The target is a DUF1572 family protein from Bacteroidota.

Target sequence: METKIIIDFFERDLNKLKEEINLYKNEFDLWKVEKEIKNSTGNLTLHIIGNLNHFIGAILGNTGYVRERDKEFSDSNILASKMIKEIDAIIILTKKIVSKYSDEELQQDYPQEFLGKTVSNTFILIQLLVHLNYHLGQINYHRRLTCK

Starting minibinder sequence: GDPDSPEEEAEAREWLYRNFGFQNPNDPAFQILQGLSARHARALKRLLRAFMQGKISAERVRRWARRHLSPEQQAAVDEAIRKLEDFAADFLD

Every structure and binding outcome here is computed, not measured.

## Candidate 1: F20H

The first replacement changes Phe20, in the binder's helix 1, which has no steady contact with the target. Upon F20H, the complex is predicted to form about as readily as before. His20 also stays out of contact, which may explain the indifference, although binder Phe87 picks up target Gln112. The starting design remains the parent sequence, the best so far and the basis for the next candidate.

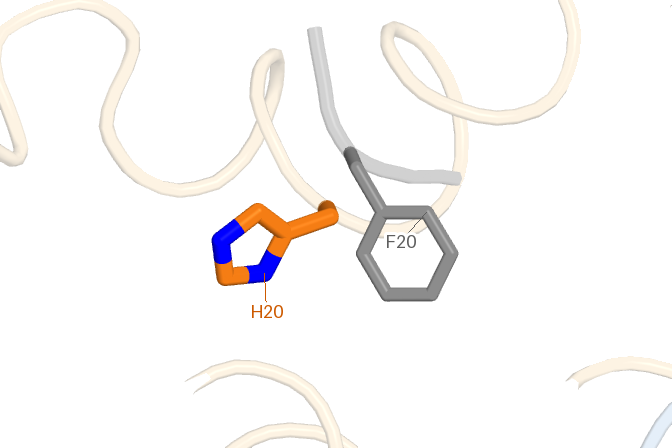
F20H, with the old side chain gray and the new one orange; target residues, blue in close-ups, are too distant to appear here. Only one of the repeated predictions is pictured each time, with dashes for its possible hydrogen bonds; the discussion ignores those that don't recur across predictions.

## Candidate 2: R18Y

Binder Arg18, also in helix 1, rests against target Pro111. Following R18Y, the binder is expected to hold the target about as tightly. Tyr18 rests on the same proline, suggesting that either side chain can supply this contact. The parent sequence stays.

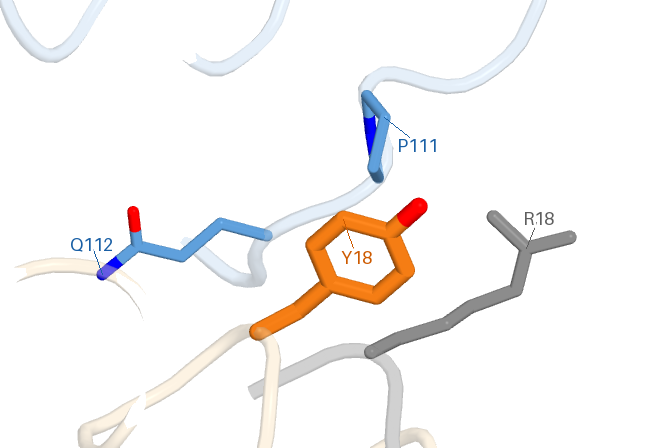
R18Y beside target Pro111 and Gln112.

## Candidate 3: W15T+Q23M

In the binder, helix 1's Trp15 packs against and hydrogen-bonds to target Glu113, while loop residue Gln23 touches target His54. Where both are replaced, predicted affinity slips. Neither Thr15 nor Met23 keeps a steady contact, and binder Phe22 loses target Ile59. Threonine is probably too short to stand in for tryptophan, but either replacement could be responsible, and both are dropped.

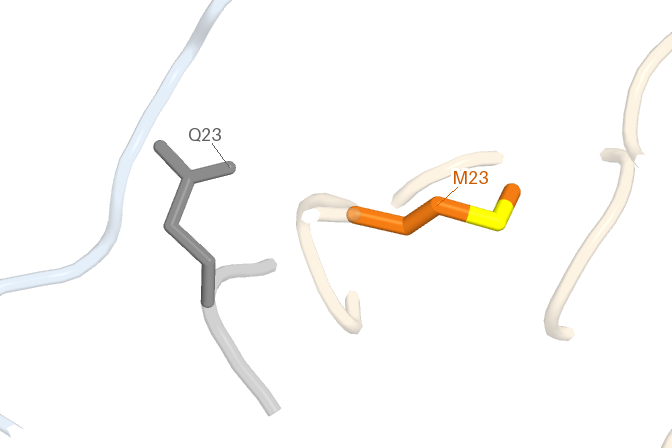
Q23M, with the old binder laid onto the new pose and no target residue near enough to draw.

## Candidate 4: F87M+L92Q

Both positions lie in the binder's helix 5. Phe87 sits against target Phe55, Phe114 and Leu115, and Leu92 touches that same leucine. The modelled effect of the pair is improved target engagement.

Met87 keeps both target phenylalanines, while Gln92 has no regular partner. Elsewhere, binder Asp93 gains a salt bridge to target Arg69, and binder Gln23 leaves target His54. Flexible methionine may fit the aromatic patch more comfortably than a rigid ring, though its effect is not isolated. This becomes the parent sequence.

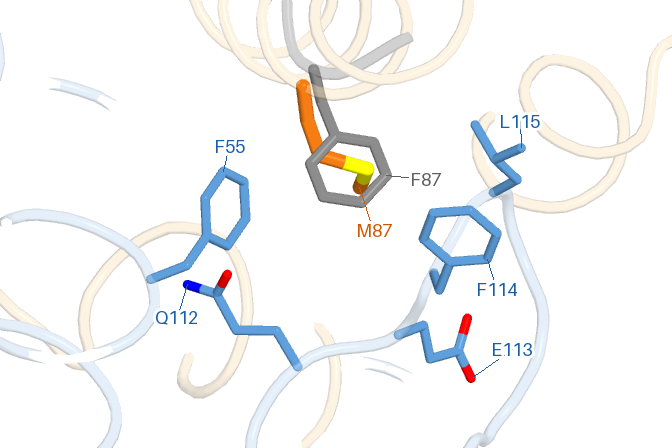
F87M among target Phe55, Phe114 and Leu115.

## Candidate 5: F22V+D90P+D93M

The binder's loop residue Phe22 contacts target Ile59 and Pro111. Its Asp90, in helix 5, forms salt bridges with target Arg67 and Arg69 and hydrogen bonds with Asn51 and His131. Its terminal Asp93 also pairs with target Arg69 and hydrogen-bonds to His47, His131, Tyr134 and His135.

Upon these replacements, the complex is predicted to form far less readily. No reliable pose emerges, so the new contacts are unknown. Removing acids from a basic patch and putting proline in a helix are both plausible causes. None of the replacements is kept.

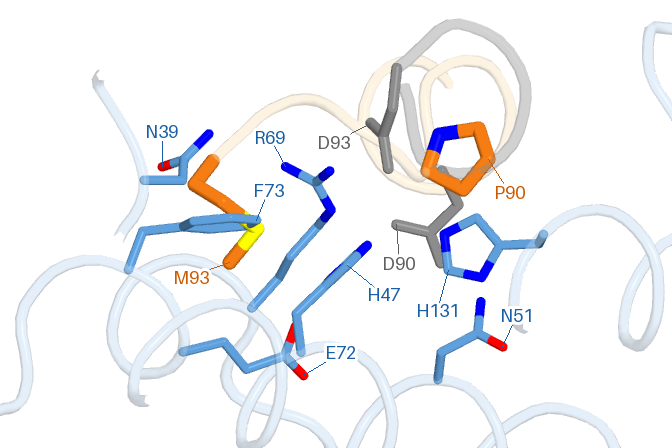
D93M and D90P laid onto the earlier design's pose, near target His47, Asn51, Arg69 and His131.

## Candidate 6: R18K+R49N+Q53Y

Binder Arg18 now only grazes target Pro111 and Gln112. In the binder's helix 3, Arg49 packs against and forms a salt bridge with target Glu113, and both Arg49 and Gln53 hydrogen-bond to the backbone of target Gly116. Following these replacements, binding is expected to be far weaker.

Lys18 stays peripheral, and Tyr53 keeps the backbone bond while touching target Lys117. Asn49, however, loses Glu113 and merely brushes Gly116. The salt bridge from binder Asp93 goes too. Trading a long cation for a short neutral amide is a likely cost, and the parent sequence stands.

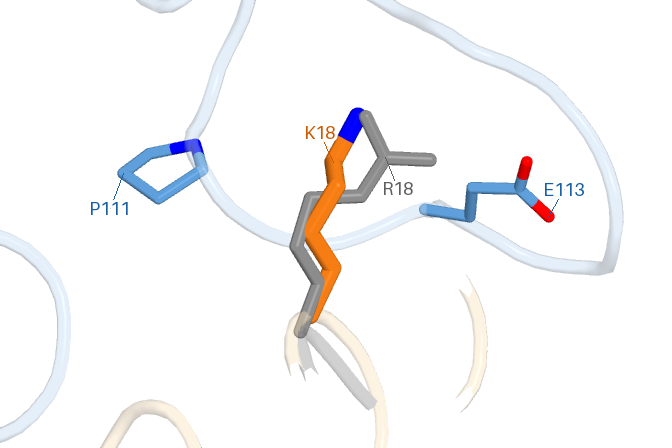
R18K near target Pro111 and Glu113.

## Candidate 7: R49K+A89V

Binder Arg49 links target Glu113 and Gly116, while Ala89, in the binder's helix 5, lies just within reach of target Arg69. Where both are replaced, computed affinity falls steeply. The binder cannot be placed with confidence, so contacts offer no explanation. Lysine lacks arginine's broad hydrogen-bonding group and valine suits helices less than alanine does, so either might contribute. Both are discarded.

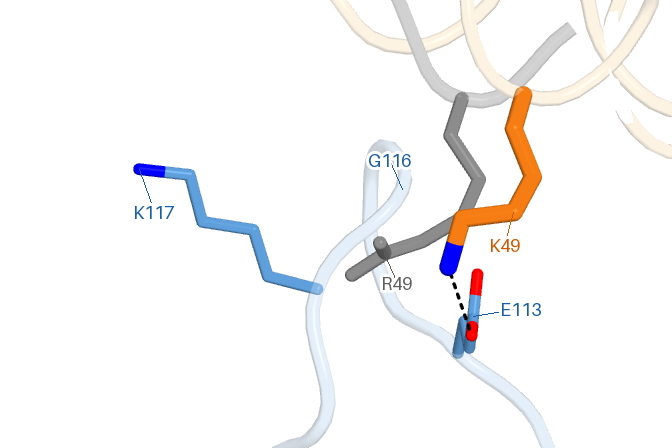
R49K with target Glu113, Gly116 and Lys117.

## Candidate 8: D4F+N19Q+M87F

On the binder, loop residue Asp4 has no steady partner, helix 1's Asn19 skims target Gln112 and Glu113, and Met87 lies against target Phe55 and Phe114. Predicted engagement is comparable to that of the parent sequence.

Phe4 finds no partner, Gln19 makes only glancing contact, and Phe87 meets the same rings. Binder Arg18 and Gln23 gain contacts with target Gln112 and His54, respectively, while binder Asp93 loses its salt bridge. Gains and losses may cancel. The parent sequence is unchanged.

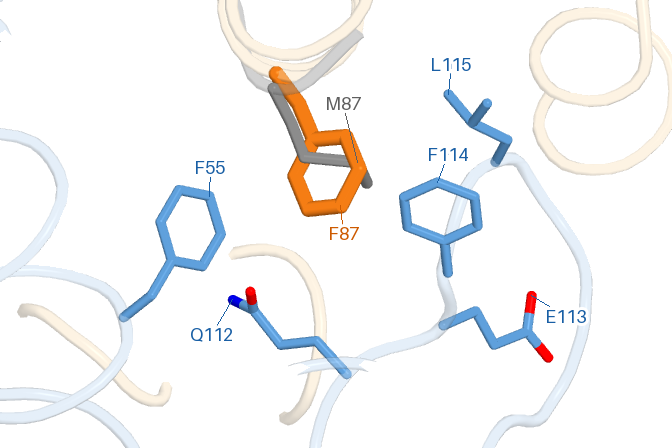
M87F among target Phe55, Phe114 and Leu115.

## Candidate 9: R49K+M87I

This pair alters binder Arg49, which holds target Glu113 and Gly116, and binder Met87, which meets target Phe55 and Phe114. Upon R49K+M87I, the modelled complex forms less readily.

Lys49 keeps the salt bridge but loses the packing and the backbone bond. Ile87 retains only Phe55, while binder Met52 gains target Gly116. Charge alone may be insufficient at position 49, or branched isoleucine may fit poorly at 87. Neither is carried forward.

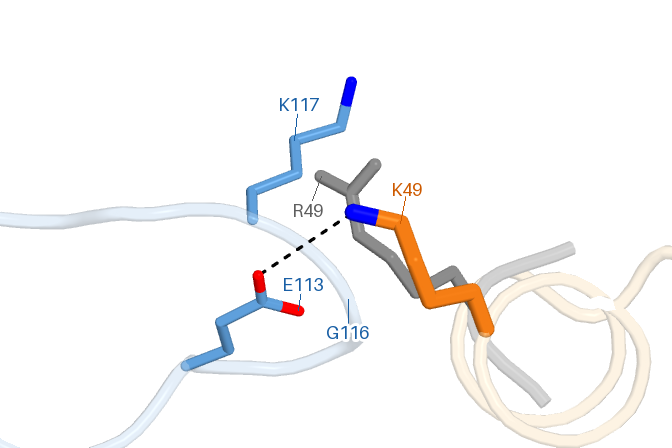
R49K beside target Glu113, Gly116 and Lys117.

## Candidate 10: A88M+F91H

In the binder's helix 5, Ala88 brushes target Leu115, and Phe91 nestles against target Phe55, Phe114 and Gln127. Following A88M+F91H, the binder is predicted to hold less tightly.

Met88 now packs against Leu115, and binder Met52 reaches target Gly116. His91 contacts target Phe114 and Leu115 but gives up Phe55 and Gln127. A smaller, more polar ring probably suits this greasy patch less well, though Met88 could share the blame. The pair is dropped.

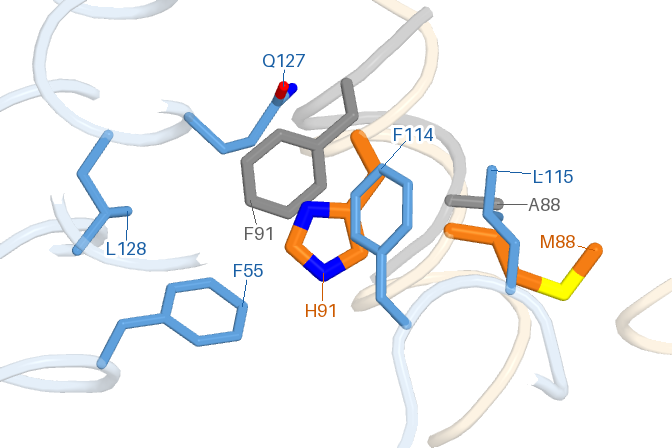
F91H and A88M with target Phe55, Phe114, Leu115, Gln127 and Leu128.

## Candidate 11: S5D+F22G+F51Y

Binder Ser5, in a loop, and Phe51, in helix 3, lack steady contacts, whereas Phe22 leans on target Ile59 and Pro111. Where all three are replaced, predicted affinity is roughly preserved. None of the new residues engages the target, and binder Asp93 loses its salt bridge. The Phe22 ring therefore looks dispensable in this combination, but the parent sequence stays.

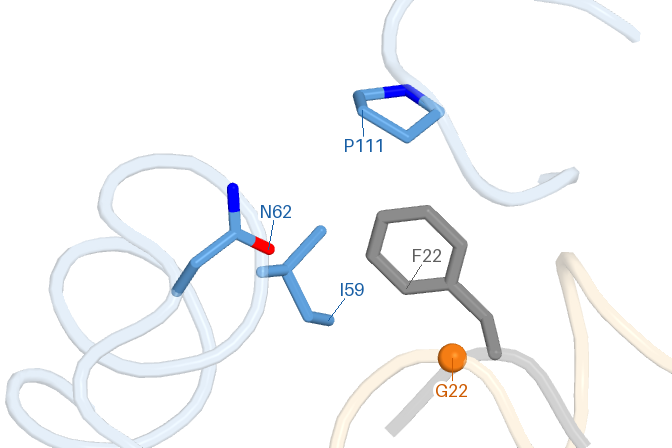
F22G near target Ile59, Asn62 and Pro111.

## Candidate 12: N19Q

Binder Asn19, which only skims target Gln112 and Glu113, is now replaced on its own. The computed effect is improved engagement.

Gln19 packs against Gln112, bonds to it through its own backbone, and hydrogen-bonds to the backbone of Glu113. The backbone of binder Arg18 also bonds to Gln112, while binder Asp93 loses its salt bridge. An extra methylene probably brings the amide within reach. In candidate 8 the same glutamine only grazed this loop, so its benefit seems to depend on context. N19Q joins the parent sequence.

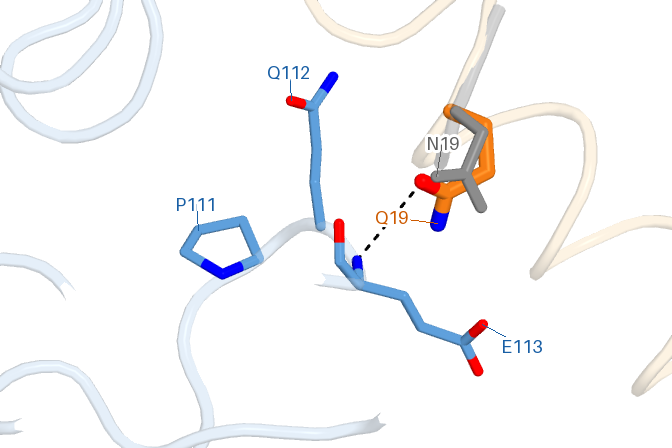
N19Q alongside target Pro111, Gln112 and Glu113.

## Candidate 13: D2E+F20H

Neither Asp2, in the binder's opening loop, nor its Phe20 touches the target consistently. Upon D2E+F20H, the complex is expected to form less readily. The new residues make no steady contact either, though binder Gln23 loses a hydrogen bond to the backbone of target Tyr65. The contacts do not clearly explain the decline, and F20H alone was neutral in an earlier parent sequence. Both are left behind.

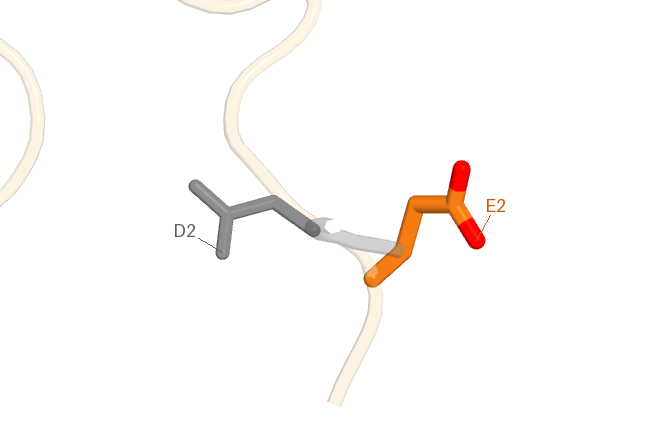
D2E, with no target residue close enough to show.

## Candidate 14: R18F+Q53N+A89T

Binder Arg18 bonds through its backbone to target Gln112, binder Gln53 packs against and bonds to target Gly116, and binder Ala89 grazes target Arg69. Following these replacements, predicted binding is far weaker.

There is no trustworthy pose to inspect. Asn53 may be too short to reach the target backbone, and Thr89, like valine earlier, puts a beta-branched residue in a helix. Phe18 cannot be ruled out either. The parent sequence is retained.

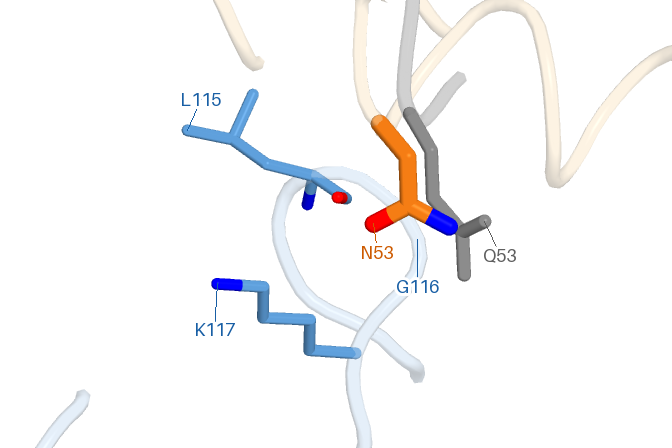
Q53N near target Leu115, Gly116 and Lys117.

## Candidate 15: R42V+R82K+L84G

The binder's Arg42, in helix 3, and Arg82 and Leu84, in helix 5, all lack steady target contacts. Where these replacements are made, modelled affinity climbs.

Lys82 forms a salt bridge with target Asp70, while Val42 and Gly84 stay out of contact. Binder Met87 adds packing against target Phe114 and Leu115. The new charge pair is an appealing explanation, but the replacements are not tested separately. All three enter the parent sequence.

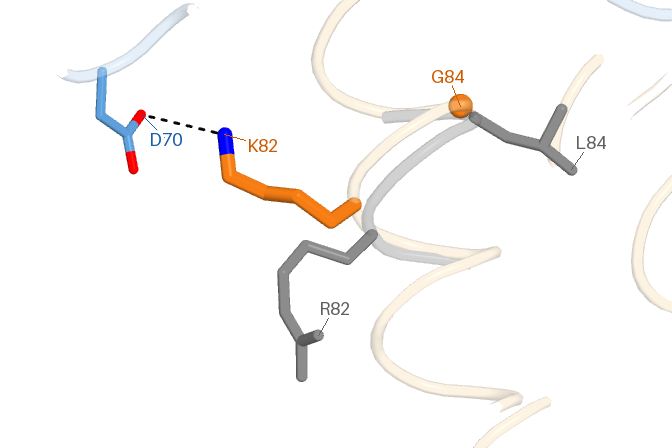
R82K and L84G with target Asp70.

## Candidate 16: M87F+A88I+D90T

Binder Met87 contacts target Phe55, Phe114 and Leu115, and binder Ala88 just reaches that leucine. Binder Asp90 bonds to target Asn51 and pairs with Arg67 and Arg69. The predicted effect of replacing all three is greatly reduced engagement.

Phe87 keeps the same partners, and Ile88 packs against Leu115. Thr90 contacts target His47 and His131 but loses Asn51 and the salt bridges, while binder Phe91 loses target Phe55 and Leu128. The missing charge is a likely cause, consistent with candidate 5, though crowding in helix 5 may contribute. The candidate is set aside.

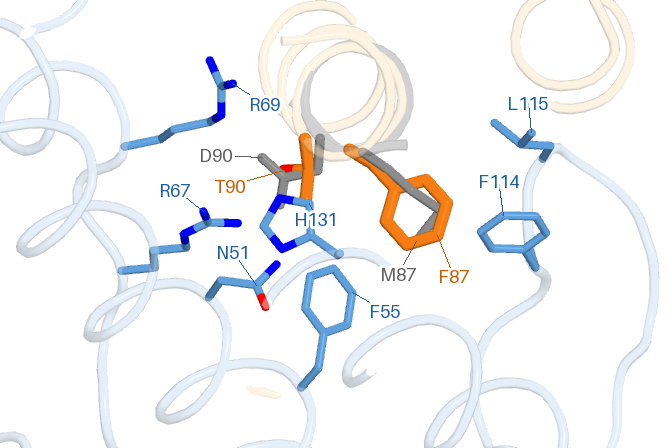
D90T and M87F with target Asn51, Phe55, Arg67, Arg69 and Phe114.

## What the predictions favor

The best design is candidate 15, carrying N19Q+R42V+R82K+L84G+F87M+L92Q. It is predicted to bind far better than the starting design, with a confidently modelled interface.

Final sequence: GDPDSPEEEAEAREWLYRQFGFQNPNDPAFQILQGLSARHAVALKRLLRAFMQGKISAERVRRWARRHLSPEQQAAVDEAIKKGEDMAADFQD

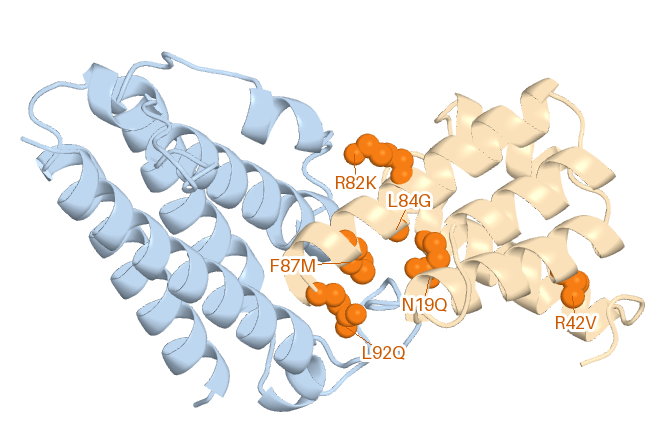
The final complex, with the target pale blue, the binder pale orange and side chains that differ from the start as orange spheres.

The predictions favor hydrophobic side chains against target Phe55, Phe114 and Leu115. Flexible Met87 and aromatic Phe91 supply them in the binder, supported by Met52. Beside that patch, the favored charges complement the target's: an acid at binder position 90 for target Arg67 and Arg69, and possibly lysine at 82 for target Asp70.

Along the target loop from Gln112 to Gly116, long side chains that can form hydrogen bonds fare best. Binder Trp15 and Arg49 hold target Glu113, while binder Gln19 and Gln53 reach the loop's backbone. Of all the retained replacements, only N19Q shows a predicted benefit on its own.

The predictions argue against shortening binder residues 15, 49 or 53, removing the charge at 90, making 91 polar, or placing beta-branched residues at 87 or 89. Each of these warnings comes from combined replacements, so each remains an inference.